# Reviewing nanobody edits against a YciI-like protein

The surface this binder covers is mostly helix, bordered by a strand whose backbone is open to hydrogen bonding. Charged and polar side chains surround a few small hydrophobic ones. The target is a YciI-like protein from Salegentibacter, possibly one domain of it, and the binder is a 121-residue nanobody. All structures and outcomes here are model predictions, with no experimental check.

Target sequence: MNYFILKYSLIPTYMEERGKYRDEHLKLAKDYAERGLLVIGGALADPADEAILVFKTESEKEVAEFARKDPYVQNGLIAKTEIRKWNVVIGNCFEG

Starting nanobody: QVQLVETGGGLVQPGGSLRLSCAASGFLSPEAAMGWARQVPGKGLEWVSYIYGDGDTKYQDSVKGRFTISRDNAKSTVYLQMNSLKPEDTAVYYCATLQYNPEKRTVEFSWGQGTQVTVSS

Structure prediction before any mutation:
Amino acid sequence: MNYFILKYSLIPTYMEERGKYRDEHLKLAKDYAERGLLVIGGALADPADEAILVFKTESEKEVAEFARKDPYVQNGLIAKTEIRKWNVVIGNCFEG
Amino acid sequence: QVQLVETGGGLVQPGGSLRLSCAASGFLSPEAAMGWARQVPGKGLEWVSYIYGDGDTKYQDSVKGRFTISRDNAKSTVYLQMNSLKPEDTAVYYCATLQYNPEKRTVEFSWGQGTQVTVSS
Repeated sequence: MNYFILKYSLIPTYMEERGKYRDEHLKLAKDYAERGLLVIGGALADPADEAILVFKTESEKEVAEFARKDPYVQNGLIAKTEIRKWNVVIGNCFEG
Repeated sequence: QVQLVETGGGLVQPGGSLRLSCAASGFLSPEAAMGWARQVPGKGLEWVSYIYGDGDTKYQDSVKGRFTISRDNAKSTVYLQMNSLKPEDTAVYYCATLQYNPEKRTVEFSWGQGTQVTVSS
């Protein structure tokens, strides 16, 4: 198991447009969280121009699958995705 | 780069059927999602249906029960069978893929040029 960051760059109108897709997006995120794959996620504030999602998965492939199934990505609310492996050293969610 | 070519659009009467095809050339991973979006006149682009690498499908509520998406991985082709067509289905239909690019570390769209579907008496 490895840690990964999925970063979304949000389009300027994200807060106005997300409502149509928010329930499906949260259902996907909750499914991954219940499976122990999504550790924590959320949008930045003031401005809400990025979202950060932290995953604990075998590989970046599972993170890419989340993004491919995300209605926010499918419907153009995400200008750019970025997936990076994260060498976690310290924190309450770390068991190593 | 993957290139996408749509075929199968045209003029059809309400209640009729069309089958859209989209052939991918270049590299398309088996994990890629493939699907269809449409540009309805006077409205923005909206997704219609996707089929994922694991075979799961999704449909916009307005097309459920009327449209069926399928894929042939050997031909790198996605299909949209459109039955019981309505004037509201009139749009340019675009083929799309969502594919992970490991060199750029991003999930990227690729889009076709579109095929016109017109449903009119």

Residues are numbered sequentially along each chain, not by an antibody scheme. Each design is built from and compared with the parent, meaning the best sequence so far. At the start, the binder's CDR3 lies across the target's helical face and strand, while CDR2 sits near the target's Lys69 and Gln74.

## Design 1: Y52R

The binder's Tyr52, in CDR2, rests against the target's Lys69 and hydrogen-bonds to Gln74. With arginine in its place, predicted affinity falls. Arg52 only grazes the target's Glu24, Lys69 and Gln74, and several other contacts rearrange. The likely cost is trading a flat ring that supports the lysine for a flexible chain of like charge.

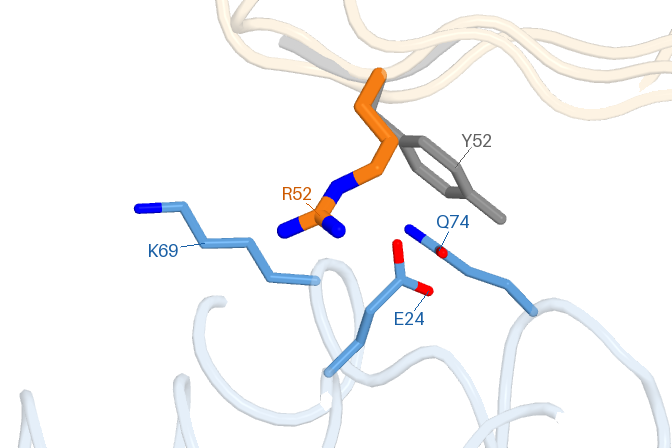
Y52R beside target Glu24, Lys69 and Gln74, with the parent laid onto the new pose, the old side chain gray, the new one orange and target residues blue. In every panel, a dashed line is a polar contact in that particular model; the text goes by what most predictions agree on, which may be fewer bonds.

## Design 2: A32L and R105W

Ala32 in CDR1 just brushes the target's Arg68. Arg105 in CDR3 makes a backbone-to-backbone hydrogen bond with the target's Ile83 and lies against Arg84, despite their like charge. The design underperforms badly in silico, with no dependable binding pose. Either larger hydrophobic side chain might be hard to accommodate, and any relief of charge repulsion does not appear to compensate.

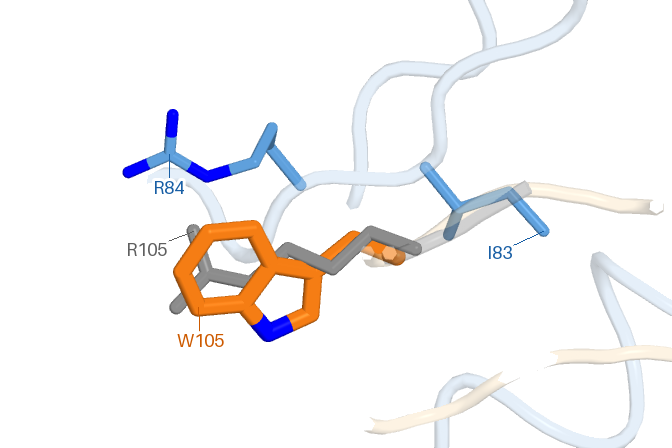
R105W with target Ile83 and Arg84.

## Design 3: E31D and Y52H

Glu31 in CDR1 hydrogen-bonds through its backbone to the target's Arg68, and Tyr52 touches Lys69 and Gln74. Predicted affinity is essentially unchanged, so the parent stays. Asp31 keeps the backbone bond, while His52 still leans on Lys69 but loses the bond to Gln74. A ring at 52 may matter more than that hydrogen bond.

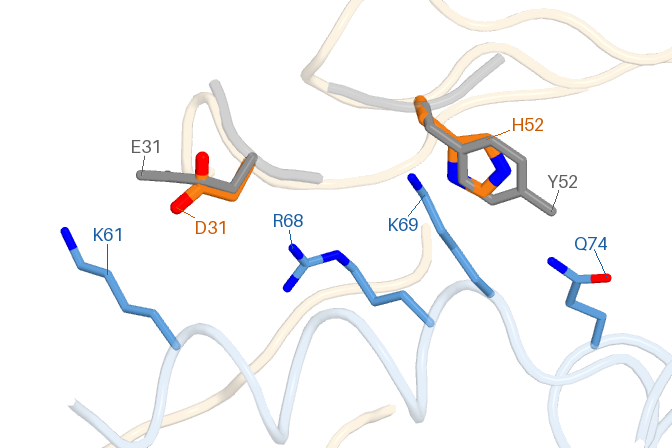
Y52H and E31D with target Lys61, Arg68, Lys69 and Gln74.

## Design 4: D56T and L98I

Asp56 in CDR2 forms a salt bridge with the target's Lys69, and Leu98 in CDR3 lies against Arg68. The pair is predicted to impair binding severely. Thr56 finds no lasting partner, and the binder's Asp54 also loses its bridge to Lys69. Ile98 touches the target's Arg68, Val73 and Gln74, but some CDR3 contacts with the strand disappear. Lost charge pairing or the isoleucine's different branching could be responsible.

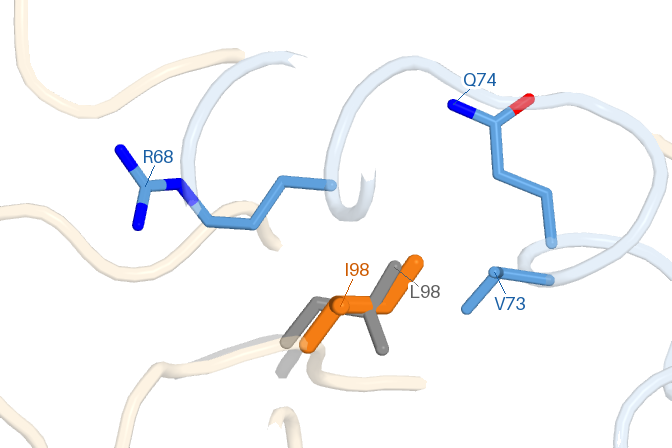
L98I with target Arg68, Val73 and Gln74.

## Design 5: L98A and F109L

Both edits are in CDR3, where Leu98 meets the target's Arg68 and Phe109 covers Val73 and Gln74. Predicted affinity falls sharply, and the binder cannot be placed with confidence. Shrinking both side chains may leave this part of the interface underfilled, though their separate effects are unknown.

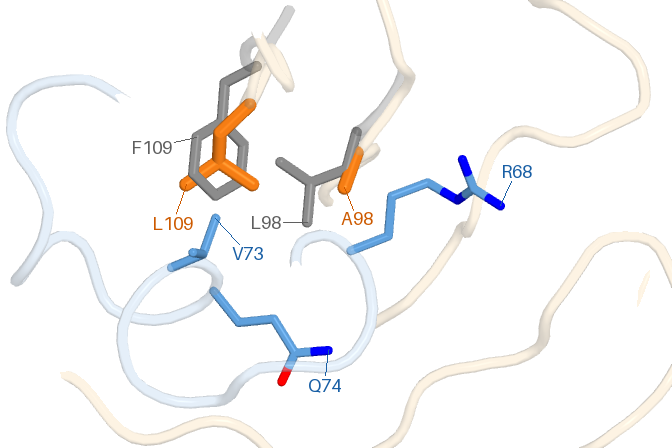
F109L and L98A with target Arg68, Val73 and Gln74.

## Design 6: D54H and L98W

Asp54 in CDR2 pairs with the target's Lys69 but also sits near the like-charged Glu65. Leu98 rests on the target's Arg68. This design underperforms the parent by a wide margin in silico, and its docking is uncertain. Histidine gives up the negative charge, and tryptophan may be too bulky for the leucine's space. Either could explain the result.

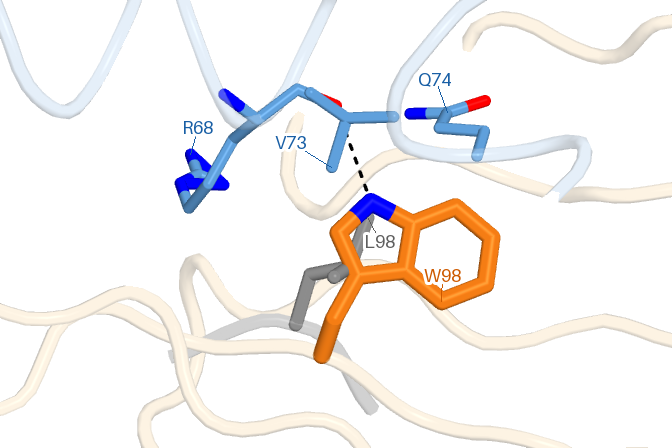
L98W with target Arg68, Val73 and Gln74.

## Design 7: F109K

The ring of Phe109 lies over the target's Val73 and Gln74. Replacing it with lysine is predicted to improve binding, and this design becomes the parent. Lys109 hydrogen-bonds to the backbone of the target's Gln74, and the binder's Leu98 now touches that glutamine too. Backbone carbonyls near a helix end often accept hydrogen bonds from lysine, so a long donor plausibly suits this spot better than a ring.

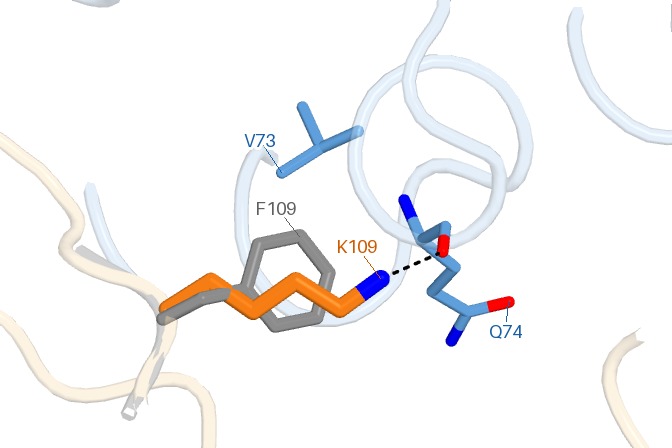
F109K with target Val73 and Gln74.

## Design 8: E31W and K109V

Glu31 makes its backbone bond to the target's Arg68, and Lys109 bonds to the backbone of Gln74. Editing both sends predicted affinity steeply down. Trp31 and Val109 are left skimming the target's Arg68 and Val73, respectively, and the binder's Asp56 loses its salt bridge. Valine cannot replace the lysine's hydrogen bond, but the bulky tryptophan may share the blame.

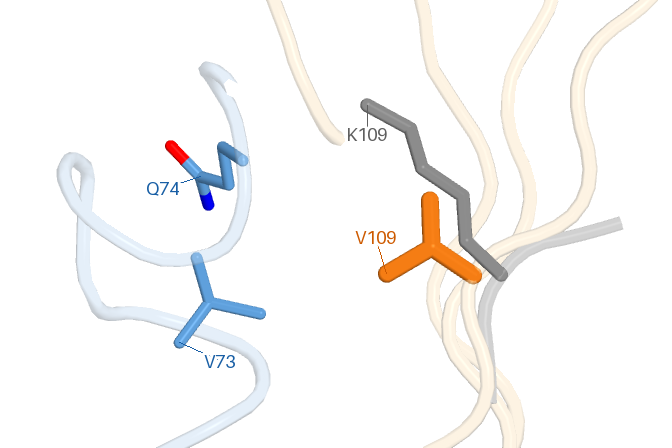
K109V with target Val73 and Gln74.

## Design 9: A32V and V107I

Ala32 has only a glancing contact with the target's Arg68. Val107 in CDR3 nestles against the target's Ala64 and Ala67 and bonds through its backbone to Thr81. The design underperforms in silico. Val32 makes no consistent contact, while Ile107 keeps the valine's contacts and adds packing against Thr81. The contacts do not explain the decline.

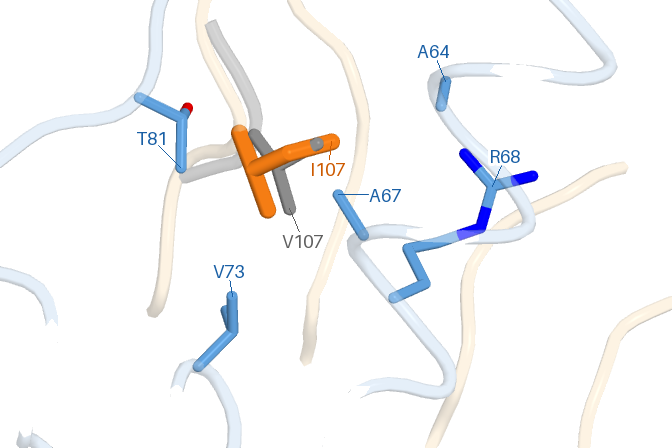
V107I with target Ala64, Ala67, Arg68, Val73 and Thr81.

## Design 10: D54F and Y100G

Asp54 bridges to the target's Lys69, and Tyr100 in CDR3 spans Glu60, Ala64 and Ile83. Together the edits are predicted to impair binding greatly, and no reliable complex emerges. Phenylalanine cannot form the salt bridge, while glycine removes a broad packing surface and may loosen the loop. Both could contribute.

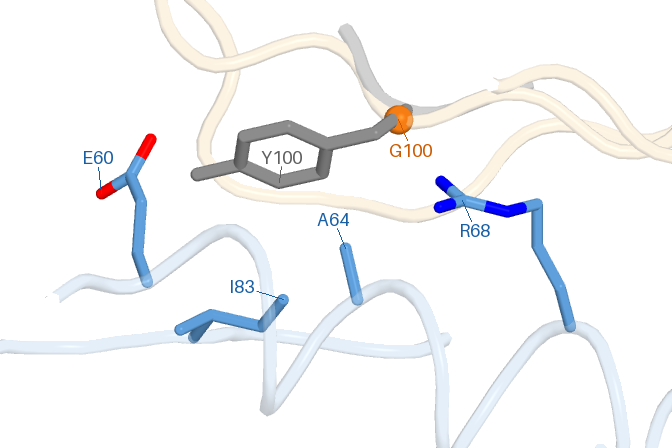
Y100G with target Glu60, Ala64, Arg68 and Ile83.

## Design 11: E31Y and Y50N

Glu31 holds its backbone bond to the target's Arg68, and Tyr50 in CDR2 presses against Gln74. The design performs on a par with the parent in silico and is not carried forward. Tyr31 preserves the backbone bond, which needs no particular side chain. Asn50 both touches and hydrogen-bonds to Gln74, while the binder's Asp56 loses its bridge to Lys69. These changes may offset each other, or each may matter little.

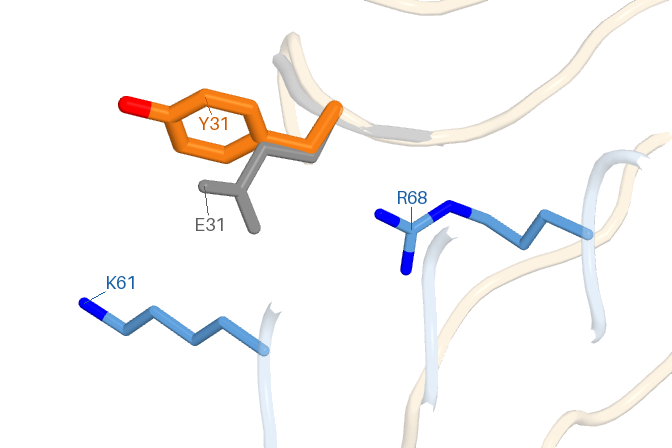
E31Y with target Lys61 and Arg68.

## Design 12: K58R and V107A

Lys58 in CDR2 lies against the target's Glu24, forms a salt bridge with it and hydrogen-bonds to Gln74. Val107 sits on the target's Ala64 and Ala67. Predicted affinity falls a long way, leaving the binder's position unresolved. Alanine may leave a gap beside the helix, and arginine keeps the charge but changes its reach and shape. The two effects cannot be separated.

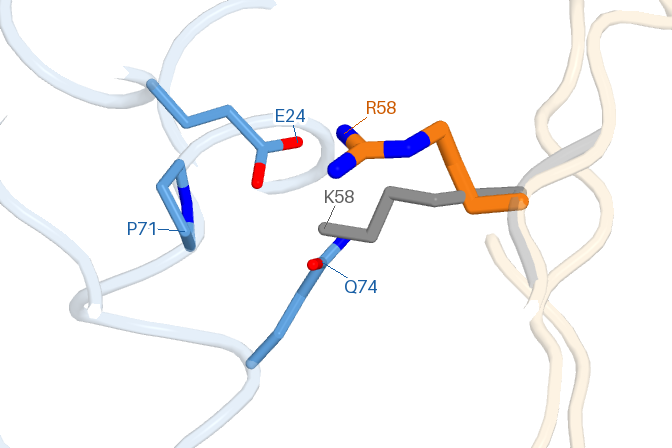
K58R, laid onto the parent's pose, with target Glu24, Pro71 and Gln74.

## Design 13: P102Y and T106S

In CDR3, Pro102 has no regular contact with the target, while Thr106 hydrogen-bonds to both the backbone and side chain of the target's Thr81. The design outperforms the parent in silico and replaces it. Tyr102 reaches the target's Glu60, and Ser106 keeps both bonds, as its hydroxyl allows. The added aromatic contact is a plausible source of the gain, although neither edit is tested alone.

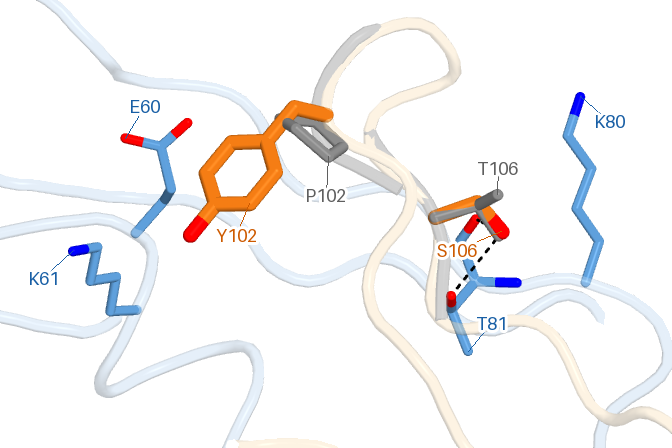
T106S and P102Y with target Glu60, Lys61, Lys80 and Thr81.

## Design 14: P30E and V107L

Pro30 in CDR1 makes no persistent contact, and Val107 occupies the patch formed by the target's Ala64 and Ala67. Here predicted affinity falls. Glu30 also stays clear of the target, while Leu107 leaves the alanines for Val73 and Thr81. Other contacts shift, and the binder's Arg105 loses its backbone bond to Ile83. The longer leucine may push CDR3 out of position, though an effect of Glu30 cannot be excluded.

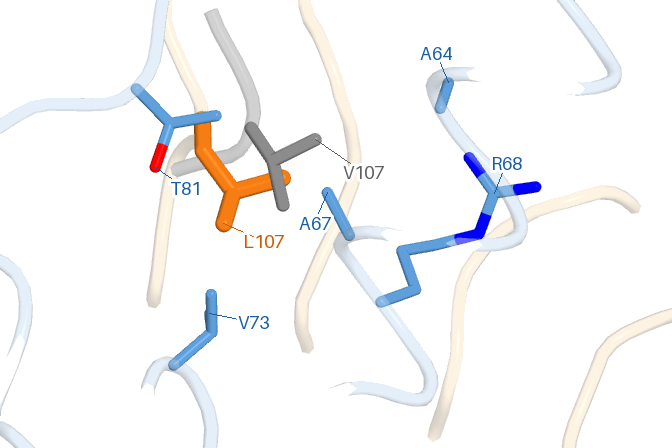
V107L with target Ala64, Ala67, Arg68, Val73 and Thr81.

## Design 15: P30S and Y50L

Pro30 has no stable partner on the target, and Tyr50 lies against the target's Gln74. Predicted affinity rises, making this the new parent. Ser30 stays out of contact, and Leu50 keeps the packing on Gln74. The binder's framework Trp47 now touches Gln74 and bonds to its backbone, while Glu31 reaches the target's Lys61. Leucine may make room for Trp47, and serine may let CDR1 adjust, but neither effect is isolated.

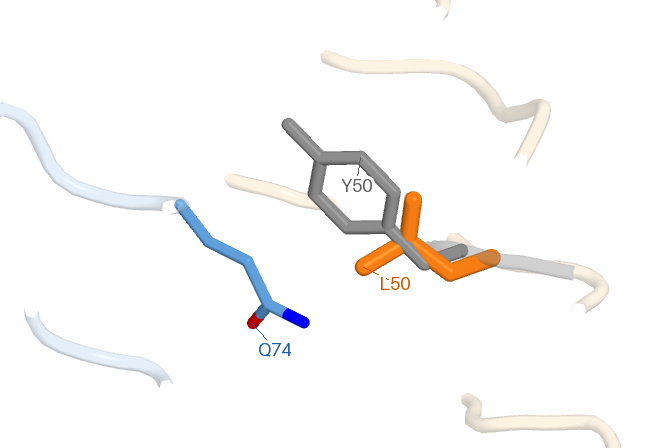
Y50L with target Gln74.

## Design 16: Y52L and Y100K

Tyr52 supports the target's Lys69 and bonds to Gln74. Tyr100 covers the target's Glu60, Ala64 and Ile83, and in this parent also hydrogen-bonds to Glu60. The edits are predicted to impair binding heavily, with no trustworthy pose. Losing both rings probably removes too much packing, even though lysine could in principle pair with Glu60.

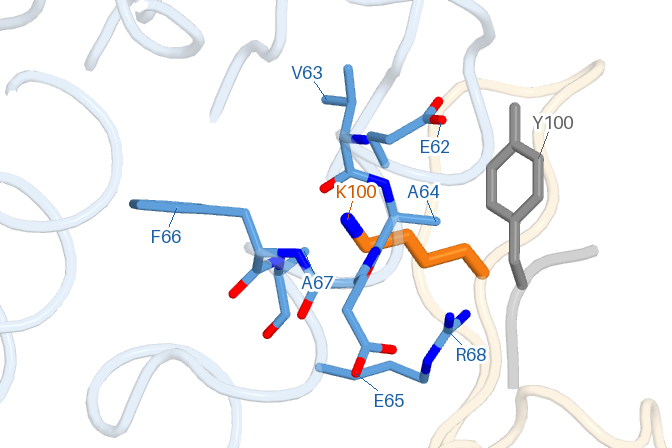
Y100K, laid onto the parent's pose, with target residues Glu62 through Arg68.

## Design 17: Y100W

Tyr100 hydrogen-bonds to the target's Glu60 and lies across that residue, Ala64 and Ile83. With tryptophan as the only edit, the design underperforms markedly in silico. Trp100 retains Ala64 and Ile83 but loses Glu60, and the binder's Tyr102 loses its contacts with Glu60 and Lys61. Aromatic character is apparently not enough: the site seems to suit tyrosine's size and hydroxyl.

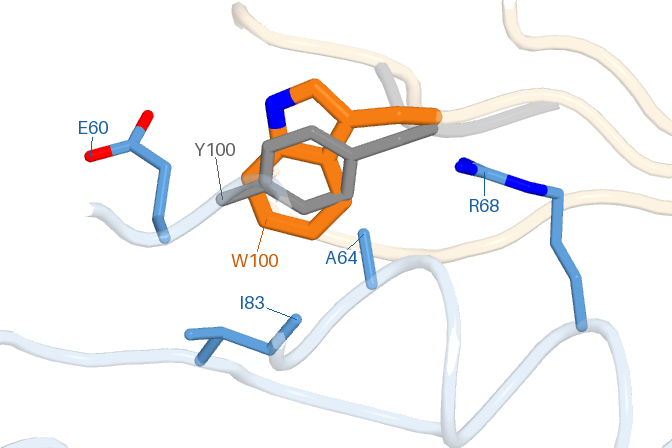
Y100W with target Glu60, Ala64, Arg68 and Ile83.

## Design 18: Y52F

Tyr52 meets the target's Lys69 with its ring and hydrogen-bonds to Gln74. Removing the hydroxyl leaves predicted affinity about level, and the parent is retained. Phe52 stays against Lys69, while the bond to Gln74 is lost, as is the contact between the binder's Leu98 and Gln74. Together with the histidine and arginine results, this suggests that the ring is the useful feature.

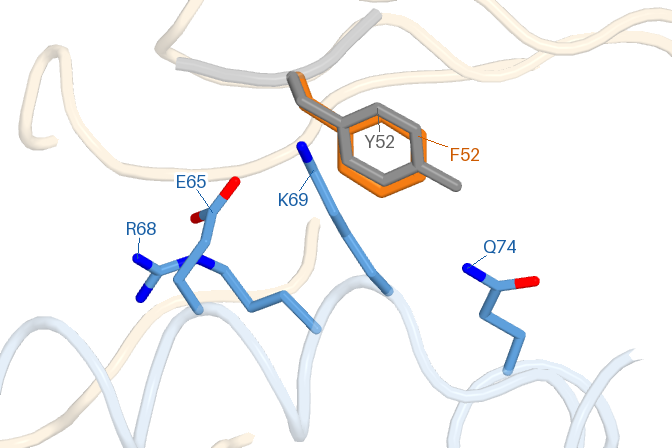
Y52F with target Glu65, Arg68, Lys69 and Gln74.

## The resulting nanobody

Design 15 is the best overall, carrying P30S, Y50L, P102Y, T106S and F109K. It far outperforms the starting nanobody in silico, and its interface is predicted with confidence.

Final sequence: QVQLVETGGGLVQPGGSLRLSCAASGFLSSEAAMGWARQVPGKGLEWVSLIYGDGDTKYQDSVKGRFTISRDNAKSTVYLQMNSLKPEDTAVYYCATLQYNYEKRSVEKSWGQGTQVTVSS

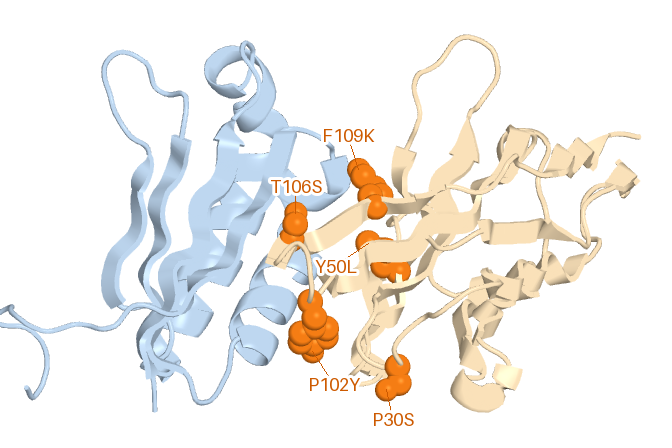
The whole final complex, with the target pale blue, the binder pale orange and side chains that differ from the start as orange spheres.

## What this target wants from a binder

The predictions favor a CDR3 that fits closely between helix and strand. The binder's Tyr100 covers the target's Ala64 and Ile83 and bonds to Glu60, with Tyr102 extending the contact to Lys61. Val107 suits the target's Ala64 and Ala67, and Leu98 lies against Arg68. Every design that changes position 98, 100 or 107 fares worse, although only Y100W is tested alone. Along the target's strand, the modelled interface relies on backbone bonds from binder positions 105 and 107 and a small hydroxyl side chain at 106.

Around the target's Gln74, the predictions favor a long hydrogen-bond donor, lysine, at binder position 109, with Trp47 and Leu50 alongside and Lys58 also pairing with the target's Glu24. The target's Lys69 is best met by a ring at 52, where phenylalanine and histidine appear acceptable, and by nearby acidic residues. The salt bridge from Asp54 is worth preserving, while the one from Asp56 can vanish without a net predicted cost. Position 31 tolerates some variety, provided its backbone bond to the target's Arg68 survives.

The clearest edits to avoid are arginine at 52 and tryptophan at 100. On the weaker evidence of paired edits, the predictions also discourage enlarging Ala32, reshaping Leu98 or Val107, and placing short hydrophobic side chains at 109.